# Editing an antibody Fv against a phage head closure protein

Our target is the phage head closure protein from Prevotellamassilia timonensis: MRAGPMTIKLKLMQPVTTTNRYGEAHTSYKHVRTIWAEQVKMSGSRQEQVAEHFASYAALFRIRSAHPVREHWQVEQLGGYLYNVEAVEPNTRRGLLTLICSRANP

We start from this Fv, with its heavy chain (HC) and light chain (LC) each numbered sequentially: VH: QVQLQQWGAGLLKPSETLSLTCGVYGESFSGYLWSWVRQPPGKRLEWIGEIDYDGVTDYHPSLKSRVTISLDMSKNQFSLNLTSVTAADTAVYFCARELPEFEGIFDPWGQGTLVTVSS VL: DIQMTQSPSFVSASVGDRVTITCRASQGIYNVLAWYQQKPGKAPKLVIYAASKLLSGVPSRFSGSGSGTEFTLTISSLQPEDFATYYCQHAFSPLSFGQGTKLEIK

Modelled complex:
């Protein structure tokens, strides 16, 4: 059993930017952690609030705030999809963060 | 180097409450998940439950009605209480840290405490 | 709930032998698997996590492989300190351990 409603596993993928010998920047992603998370079901009012700021959101994940995830990271749900982290929002309850995510490119 | 050291009473009568404490040494307590795991003699390991830095707990469903895991941030300790023990609760009890790199997997472990419930 | 089954239950082997221990999950668990070593009267020690990642400080003669439902732990050349019981563990909810494989000196 997992803590509270956190029933899923997310892989946290940190962006790593390298520059080739021609000065071109390339971003890849490094898997740094696999953690417990909750996929948050959106209500009508929550959907409206998120849509005001993020036109292409696909999922909300709730995680413990000790994890180092930030905007521009990716997260992969084991058994699900790969997502881009568009925003990281502090939860009103201390110790939690909400990840506002869009589907990553196919 | 993180070290876990545990203590508590090892001999109980049926219906008593098992009470164990795990002290965390050599590194920060915060930011991690902490678990209790038990091993009945000659049998496989069984996860009991966990607590996070903020005090949020989760317990194995088969034990949930009898288990309380607590933390004391000031002493860098966490504890296990298991009420209404029976002979089936005889086991070596371990505390353990969940890896921050891969939650649900344990390193390091405490030294273990044998708890015997007499009849 | 996911059941973990180890085979064989016992291995009798000599120093220098190559030993392979198998763990099977009752359903797919991706790479969400760990291997532990336990000696009599001692706590388990983590050897492998994420199916194949060697914990820092563990000798390189230990390796893990597999994904999905079938996993192996291999010790390439047994040493005297390797005689112990080995457990696999999945880390989905609720997490659970295999029944163990006891590795004994021949």
């Amino acid at each position: 059993m997992r803590a509270g409603p956190m029933t899923i596993k997310l892989k946290l993928m940190q962006p790593v930017t390298t520059t080739n010998r021609y000065g071109e920047a390339h971003t890849s992603y490094k898997h740094v952690r696999t953690i417990w998370a909750e996929q948050v079901k959106m209500s009508g009012s929550r959907q409206e609030q998120v849509a005001e700021h993020f036109a292409s959101y696909a999922a909300l994940f709730r995680i413990r705030s000790a994890h180092p995830v930030r905007e521009h990271w990716q997260v992969e749900q084991l058994g699900g999809y790969l997502y881009n982290v568009e925003a990281v929002e502090p939860n009103t309850r201390r110790g939690l963060l909400t990840l506002i995510c869009s589907r990553a490119n196919p | 180097q993180v070290q876990l050291q545990q203590w508590g009473a090892g001999l109980l009568k049926p219906s008593e409450t098992l009470s164990l404490t795990c002290g965390v040494y050599g590194e920060s307590f915060s930011g991690y998940l902490w678990s209790w795991v038990r091993q009945p003699p000659g049998k496989r390991l069984e996860w009991i439950g966990e607590i996070d830095y903020d005090g949020v707990t989760d317990y194995h469903p088969s034990l949930k009605s009898r288990v309380t895991i607590s933390l004391d941030m000031s002493k860098n300790q966490f504890s296990l209480n298991l009420t209404s023990v029976t002979a089936a609760d005889t086991a070596v009890y371990f505390c353990a840290r969940e890896l921050p790199e891969f939650e649900g997997i344990f390193d390091p472990w405490g030294q273990g405490t044998l708890v015997t419930v007499s009849s | 709930d996911i059941q973990m089954t180890q085979s064989p239950s016992f291995v009798s082997a000599s120093v220098g032998d190559r030993v392979t221990i198998t763990c099977r999950a009752s359903q797919g668990i991706y790479n969400v698997l760990a291997w532990y070593q336990q000696k009599p009267g001692k706590a388990p020690k983590l050897v492998i996590y994420a199916a194949s990642k060697l914990l820092s400080g563990v000798p390189s003669r230990f390796s893990g492989s597999g994904s999905g439902t079938e996993f192996t732990l291999t010790i390439s050349s047994l040493q005297p300190e390797d005689f112990a019981t080995y457990y696999c563990q999945h880390a989905f909810s609720p997490l659970s351990f295999g029944q163990g494989t006891k590795l004994e000196i021949k």

Every structure and outcome here is computed, and none is measured.

## HC D58F + HC E101R + LC V32A

Our first mutant has three edits. HC D58 has no stable target contact, HC E101 forms a backbone hydrogen bond with target T34, and LC V32 grazes target K9 and L78.

Predicted binding is sharply reduced from that of the parent, our best design so far, and no reliable pose emerges. Reversing a charge near target R33 may hurt, but we cannot separate the edits.

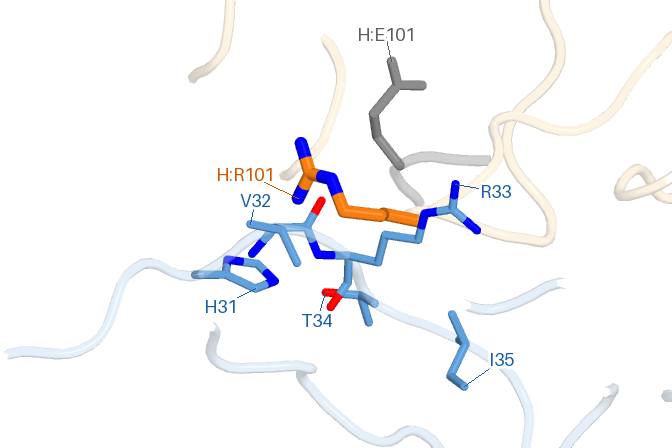
HC E101R is overlaid on the parent's pose, with the old side chain gray, the new one orange, and target residues H31 to I35 blue. These views use one predicted model apiece and draw its polar contacts as dashes; only those that persist from model to model count as bonds in the text.

## HC D52N

HC D52, in CDR-H2, lies against target R64 and forms a salt bridge with it.

The mutant scores far below the parent and has no convincing pose. Asparagine keeps the size but drops the charge, so the salt bridge probably matters.

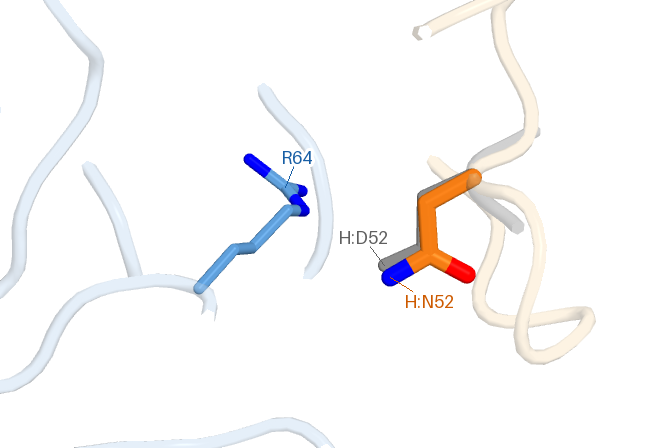
HC D52N is overlaid on the parent's pose beside target R64.

## LC S93T

Over in CDR-L3, LC S93 rests against target W36, and threonine adds just a methyl group.

Predicted binding is greatly reduced, and the placement becomes uncertain. The branch may fit poorly in this particular parent, though we have no contacts to show why.

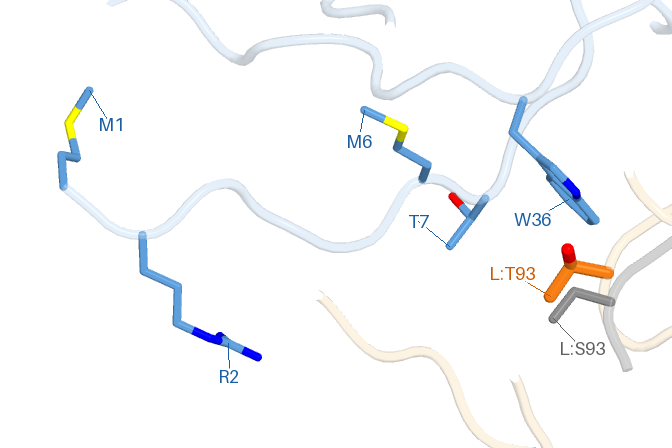
LC S93T appears with target M1, T7 and W36.

## HC T57P + HC P100E + LC V32F

HC T57 makes no lasting contact, HC P100 brushes target R33, and LC V32 lightly touches target K9 and L78.

This combination scores far below the parent, without a dependable pose. Changing the prolines could reshape two loops, or phenylalanine could crowd the interface.

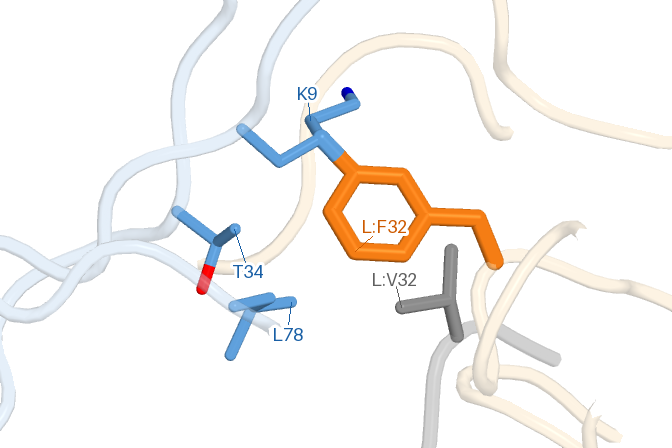
LC V32F is shown near target K9, T34 and L78.

## HC E103Q

Now consider HC E103 in CDR-H3. It packs against target I35 and W36, and hydrogen-bonds to K9, H67 and the backbones of T34 and W36.

With glutamine, predicted binding is severely reduced, and no clear pose remains. Since the shapes are so similar, this site likely needs the carboxylate's charge and hydrogen-bond acceptors.

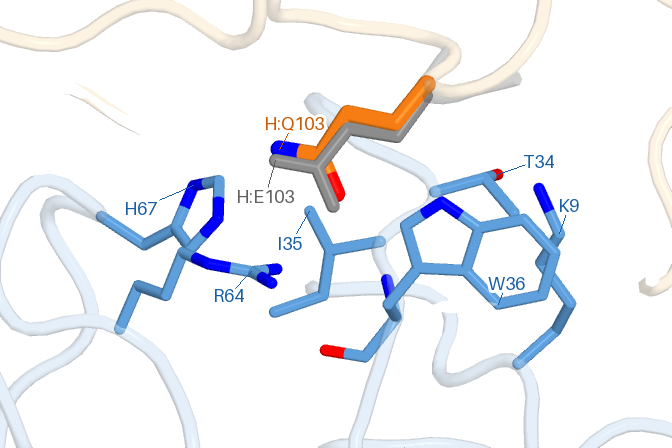
HC E103Q is overlaid on the parent's pose among target K9, W36, R64 and H67.

## LC S93L

We return to LC S93, against target W36, this time with leucine.

The mutant scores far below the parent and cannot be placed confidently. Perhaps leucine is too bulky for the space beside the tryptophan.

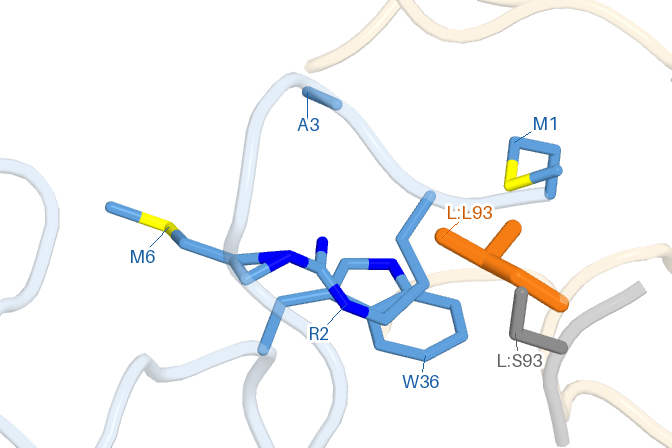
LC S93L is overlaid on the parent's pose near target M1, M6 and W36.

## LC A91P

LC A91, also in CDR-L3, hydrogen-bonds to target K9 through its backbone.

Predicted binding is heavily reduced, with no trustworthy pose. Proline restricts backbone geometry and may turn the loop away from that lysine.

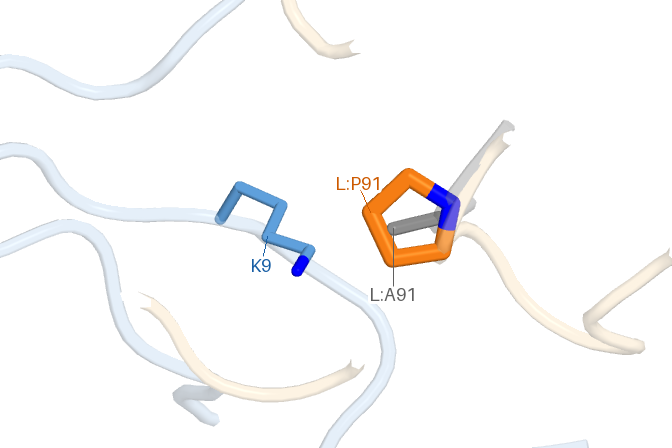
LC A91P is overlaid on the parent's pose beside target K9.

## HC G31V + HC P100E + HC E103T

HC G31 skims target A66, HC P100 skims R33, and HC E103 holds its network around target W36.

The mutant scores far below the parent and lacks a reliable pose. Given the glutamine result, losing HC E103 is a plausible cause, though the other edits may contribute.

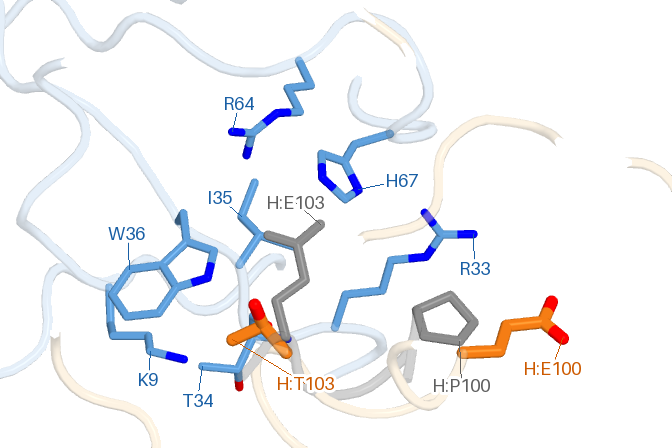
HC P100E + HC E103T is overlaid on the parent's pose near target R33, W36 and H67.

## HC D58L + HC P100G + LC F92Y

Here LC F92 lies against target K9, HC P100 just reaches target R33, and HC D58 has no regular partner.

Predicted binding is strongly reduced, and the pose is uncertain. Glycine might loosen CDR-H3, or the tyrosine hydroxyl might fit badly; we cannot tell.

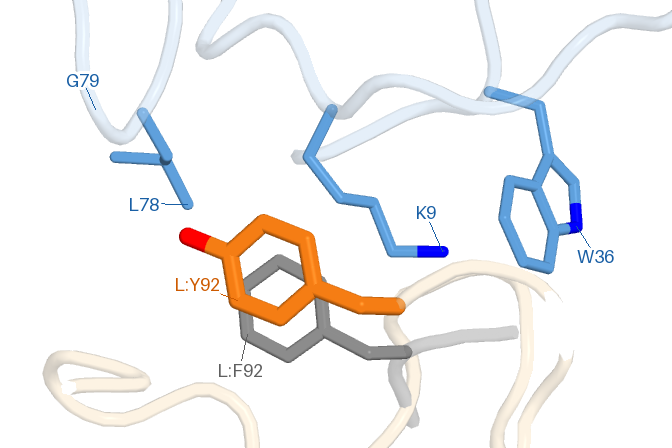
LC F92Y appears among target K9, W36, L78 and G79.

## HC D58A

Next, HC D58, a CDR-H2 residue without a stable target contact, is trimmed to alanine.

Predicted binding is improved, and this mutant becomes the parent. Alanine makes no stable contact either, so the contacts do not explain the gain.

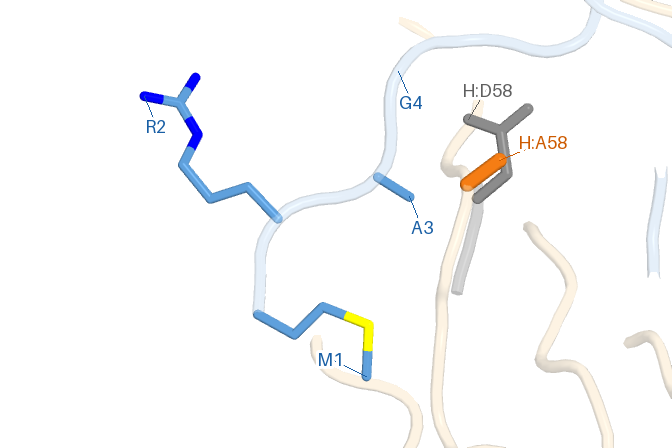
HC D58A is shown with target M1 to G4.

## HC E103L

Leucine now replaces HC E103, which both packs against the target's T34 to W36 strand and hydrogen-bonds to it.

The mutant scores far below the new parent, with no convincing pose. Apparently, hydrophobic packing cannot replace the side chain's polar bonds.

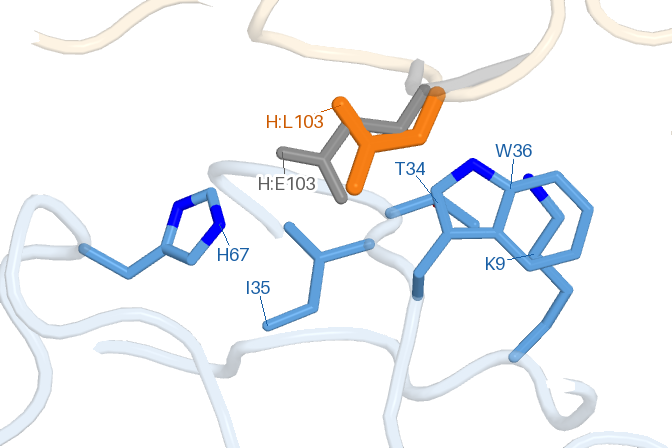
HC E103L is overlaid on the parent's pose near target T34, I35, W36 and H67.

## HC P100E + LC V32A + LC S93T

HC P100 grazes target R33, and LC V32 grazes K9 and L78. In this parent, LC S93 contacts target T7 as well as W36.

The mutant scores above the parent, and we carry all three edits forward. HC E100 packs against target R33 and forms a salt bridge, LC A32 has no lasting contact, and LC T93 adds target M1. Target R64 gains a salt bridge from HC E103 and a backbone hydrogen bond from HC G31, while HC Y53 loses target A66.

The bridge to R33 is an attractive explanation, but nothing here isolates it. Notice that each edit appeared earlier in a poorly scoring mutant, so context seems to matter.

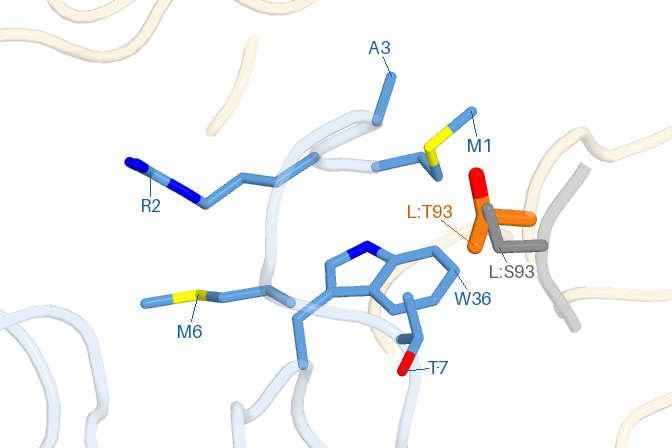
LC S93T is shown beside target M1, T7 and W36.

## HC F102N + LC T93S + LC P94F

HC F102 rests on target T34, LC T93 contacts target M1, T7 and W36, and LC P94 brushes M1.

Predicted binding is drastically reduced, leaving no dependable pose. Losing the CDR-H3 ring or reshaping CDR-L3 could each be responsible.

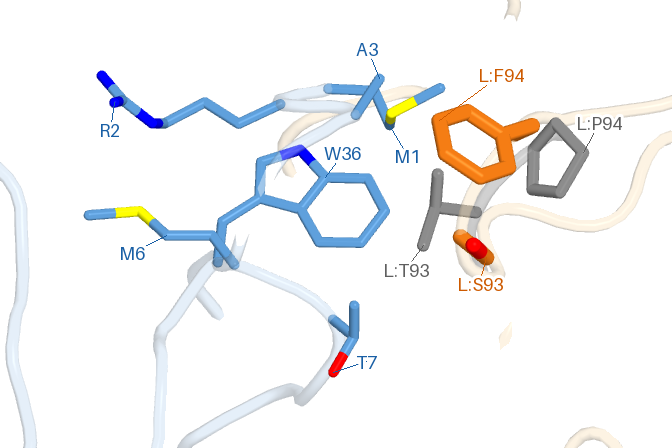
LC T93S + LC P94F is overlaid on the parent's pose near target M1, T7 and W36.

## HC F102W

What about HC F102 alone? Tryptophan enlarges the ring that rests on target T34.

Predicted binding is essentially unchanged, so we keep phenylalanine. Tryptophan retains T34 and adds target K9 and L78, and LC F92 also reaches L78. There seems to be room for a larger ring, but more contact brings no clear benefit.

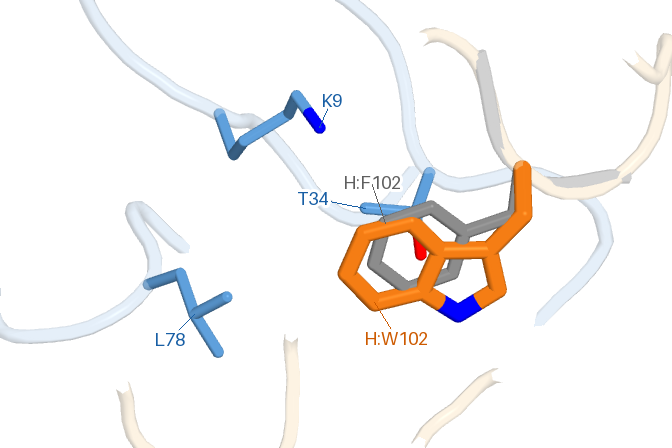
HC F102W appears with target K9, T34 and L78.

## HC E100Y

HC E100 both packs against target R33 and pairs with its charge.

With tyrosine, the mutant scores far below the parent. Packing survives, but the salt bridge goes, as do the bonds from HC G31 and HC E103 to target R64 and from HC E98 to target W36. The charge pair may therefore steady the wider interface.

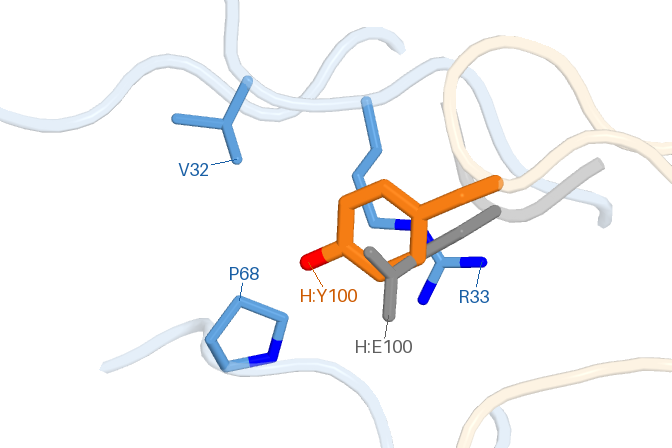
HC E100Y is shown near target V32, R33 and P68.

## LC Y30N

In CDR-L1, LC Y30 lies across target loop residues L78 and G79.

Predicted binding is much reduced. Asparagine reaches only L78, the pose shifts, HC G31 loses its bond to target R64, and LC T93 leaves target W36. The broad ring probably helps set the binder's orientation.

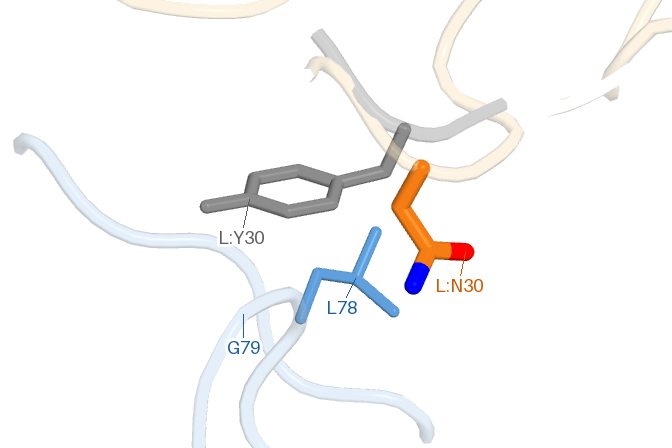
LC Y30N appears beside target L78 and G79.

## HC F102H

Back at HC F102, on target T34, we have histidine.

This mutant scores far below the parent and has no clear pose. Since tryptophan is tolerated, histidine's ring may be too small or too polar.

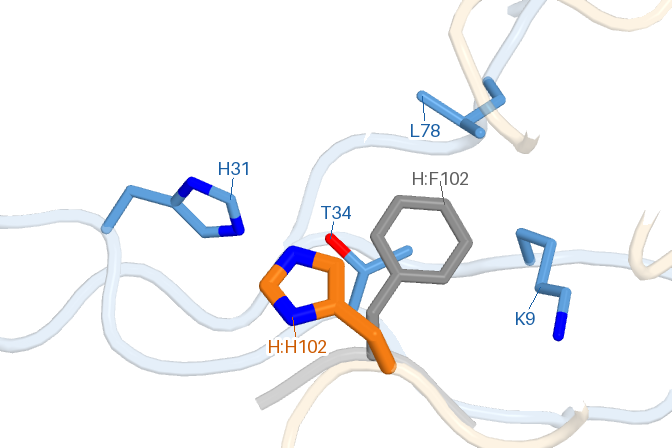
HC F102H is overlaid on the parent's pose among target K9, H31, T34 and L78.

## HC G55D

HC G55, in CDR-H2, has no persistent target contact, and aspartate adds a negative charge.

Predicted binding is improved, and we keep the edit. The aspartate has no persistent contact either, but HC V56 gains packing against target R64 and L96, and LC F92 against L78. The effect may be indirect, through loop shape or longer-range attraction to target R94.

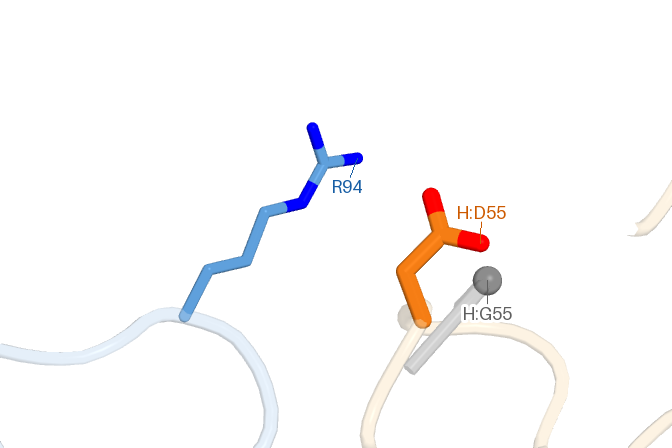
HC G55D is shown with target R94.

## HC G55D + HC D58A + HC P100E + LC V32A + LC S93T

Together, these edits give our best design, which scores far above the start and has a confidently predicted interface: VH: QVQLQQWGAGLLKPSETLSLTCGVYGESFSGYLWSWVRQPPGKRLEWIGEIDYDDVTAYHPSLKSRVTISLDMSKNQFSLNLTSVTAADTAVYFCARELEEFEGIFDPWGQGTLVTVSS VL: DIQMTQSPSFVSASVGDRVTITCRASQGIYNALAWYQQKPGKAPKLVIYAASKLLSGVPSRFSGSGSGTEFTLTISSLQPEDFATYYCQHAFTPLSFGQGTKLEIK

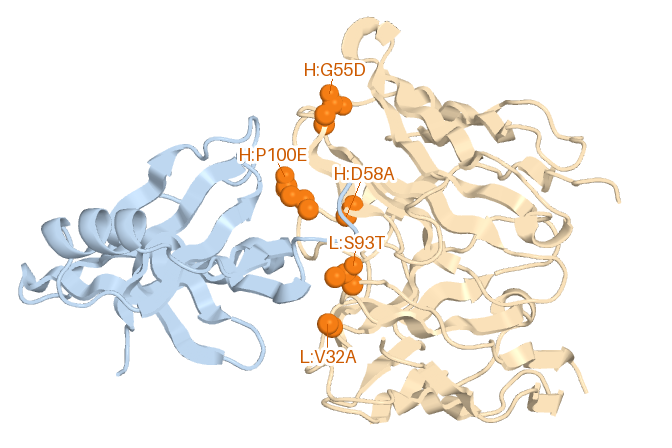
The whole complex shows the target in pale blue, the binder in pale orange, and side chains changed from the start as orange spheres.

So what does this target want? The predictions favor acidic side chains facing its arginines: HC E100 at target R33, and HC D52 and HC E103 at R64. HC E103 also bonds to target W36 and H67, while binder backbone holds target T34 through HC E101 and HC E103, and K9 through LC A91 and HC E103.

Around that polar core, they favor large aromatic rings, with phenylalanine or tryptophan at HC 102 on target T34 and tyrosine at LC 30 on L78 and G79. LC 93 suits a small side chain beside target W36, with threonine favored only alongside the other retained edits.

For predicted binding, avoid neutralizing those interface acids, swapping those rings for smaller polar groups, or putting proline at LC 91 or leucine at LC 93. And keep HC 55 and HC 58 in mind, because both improve the prediction without a stable contact of their own.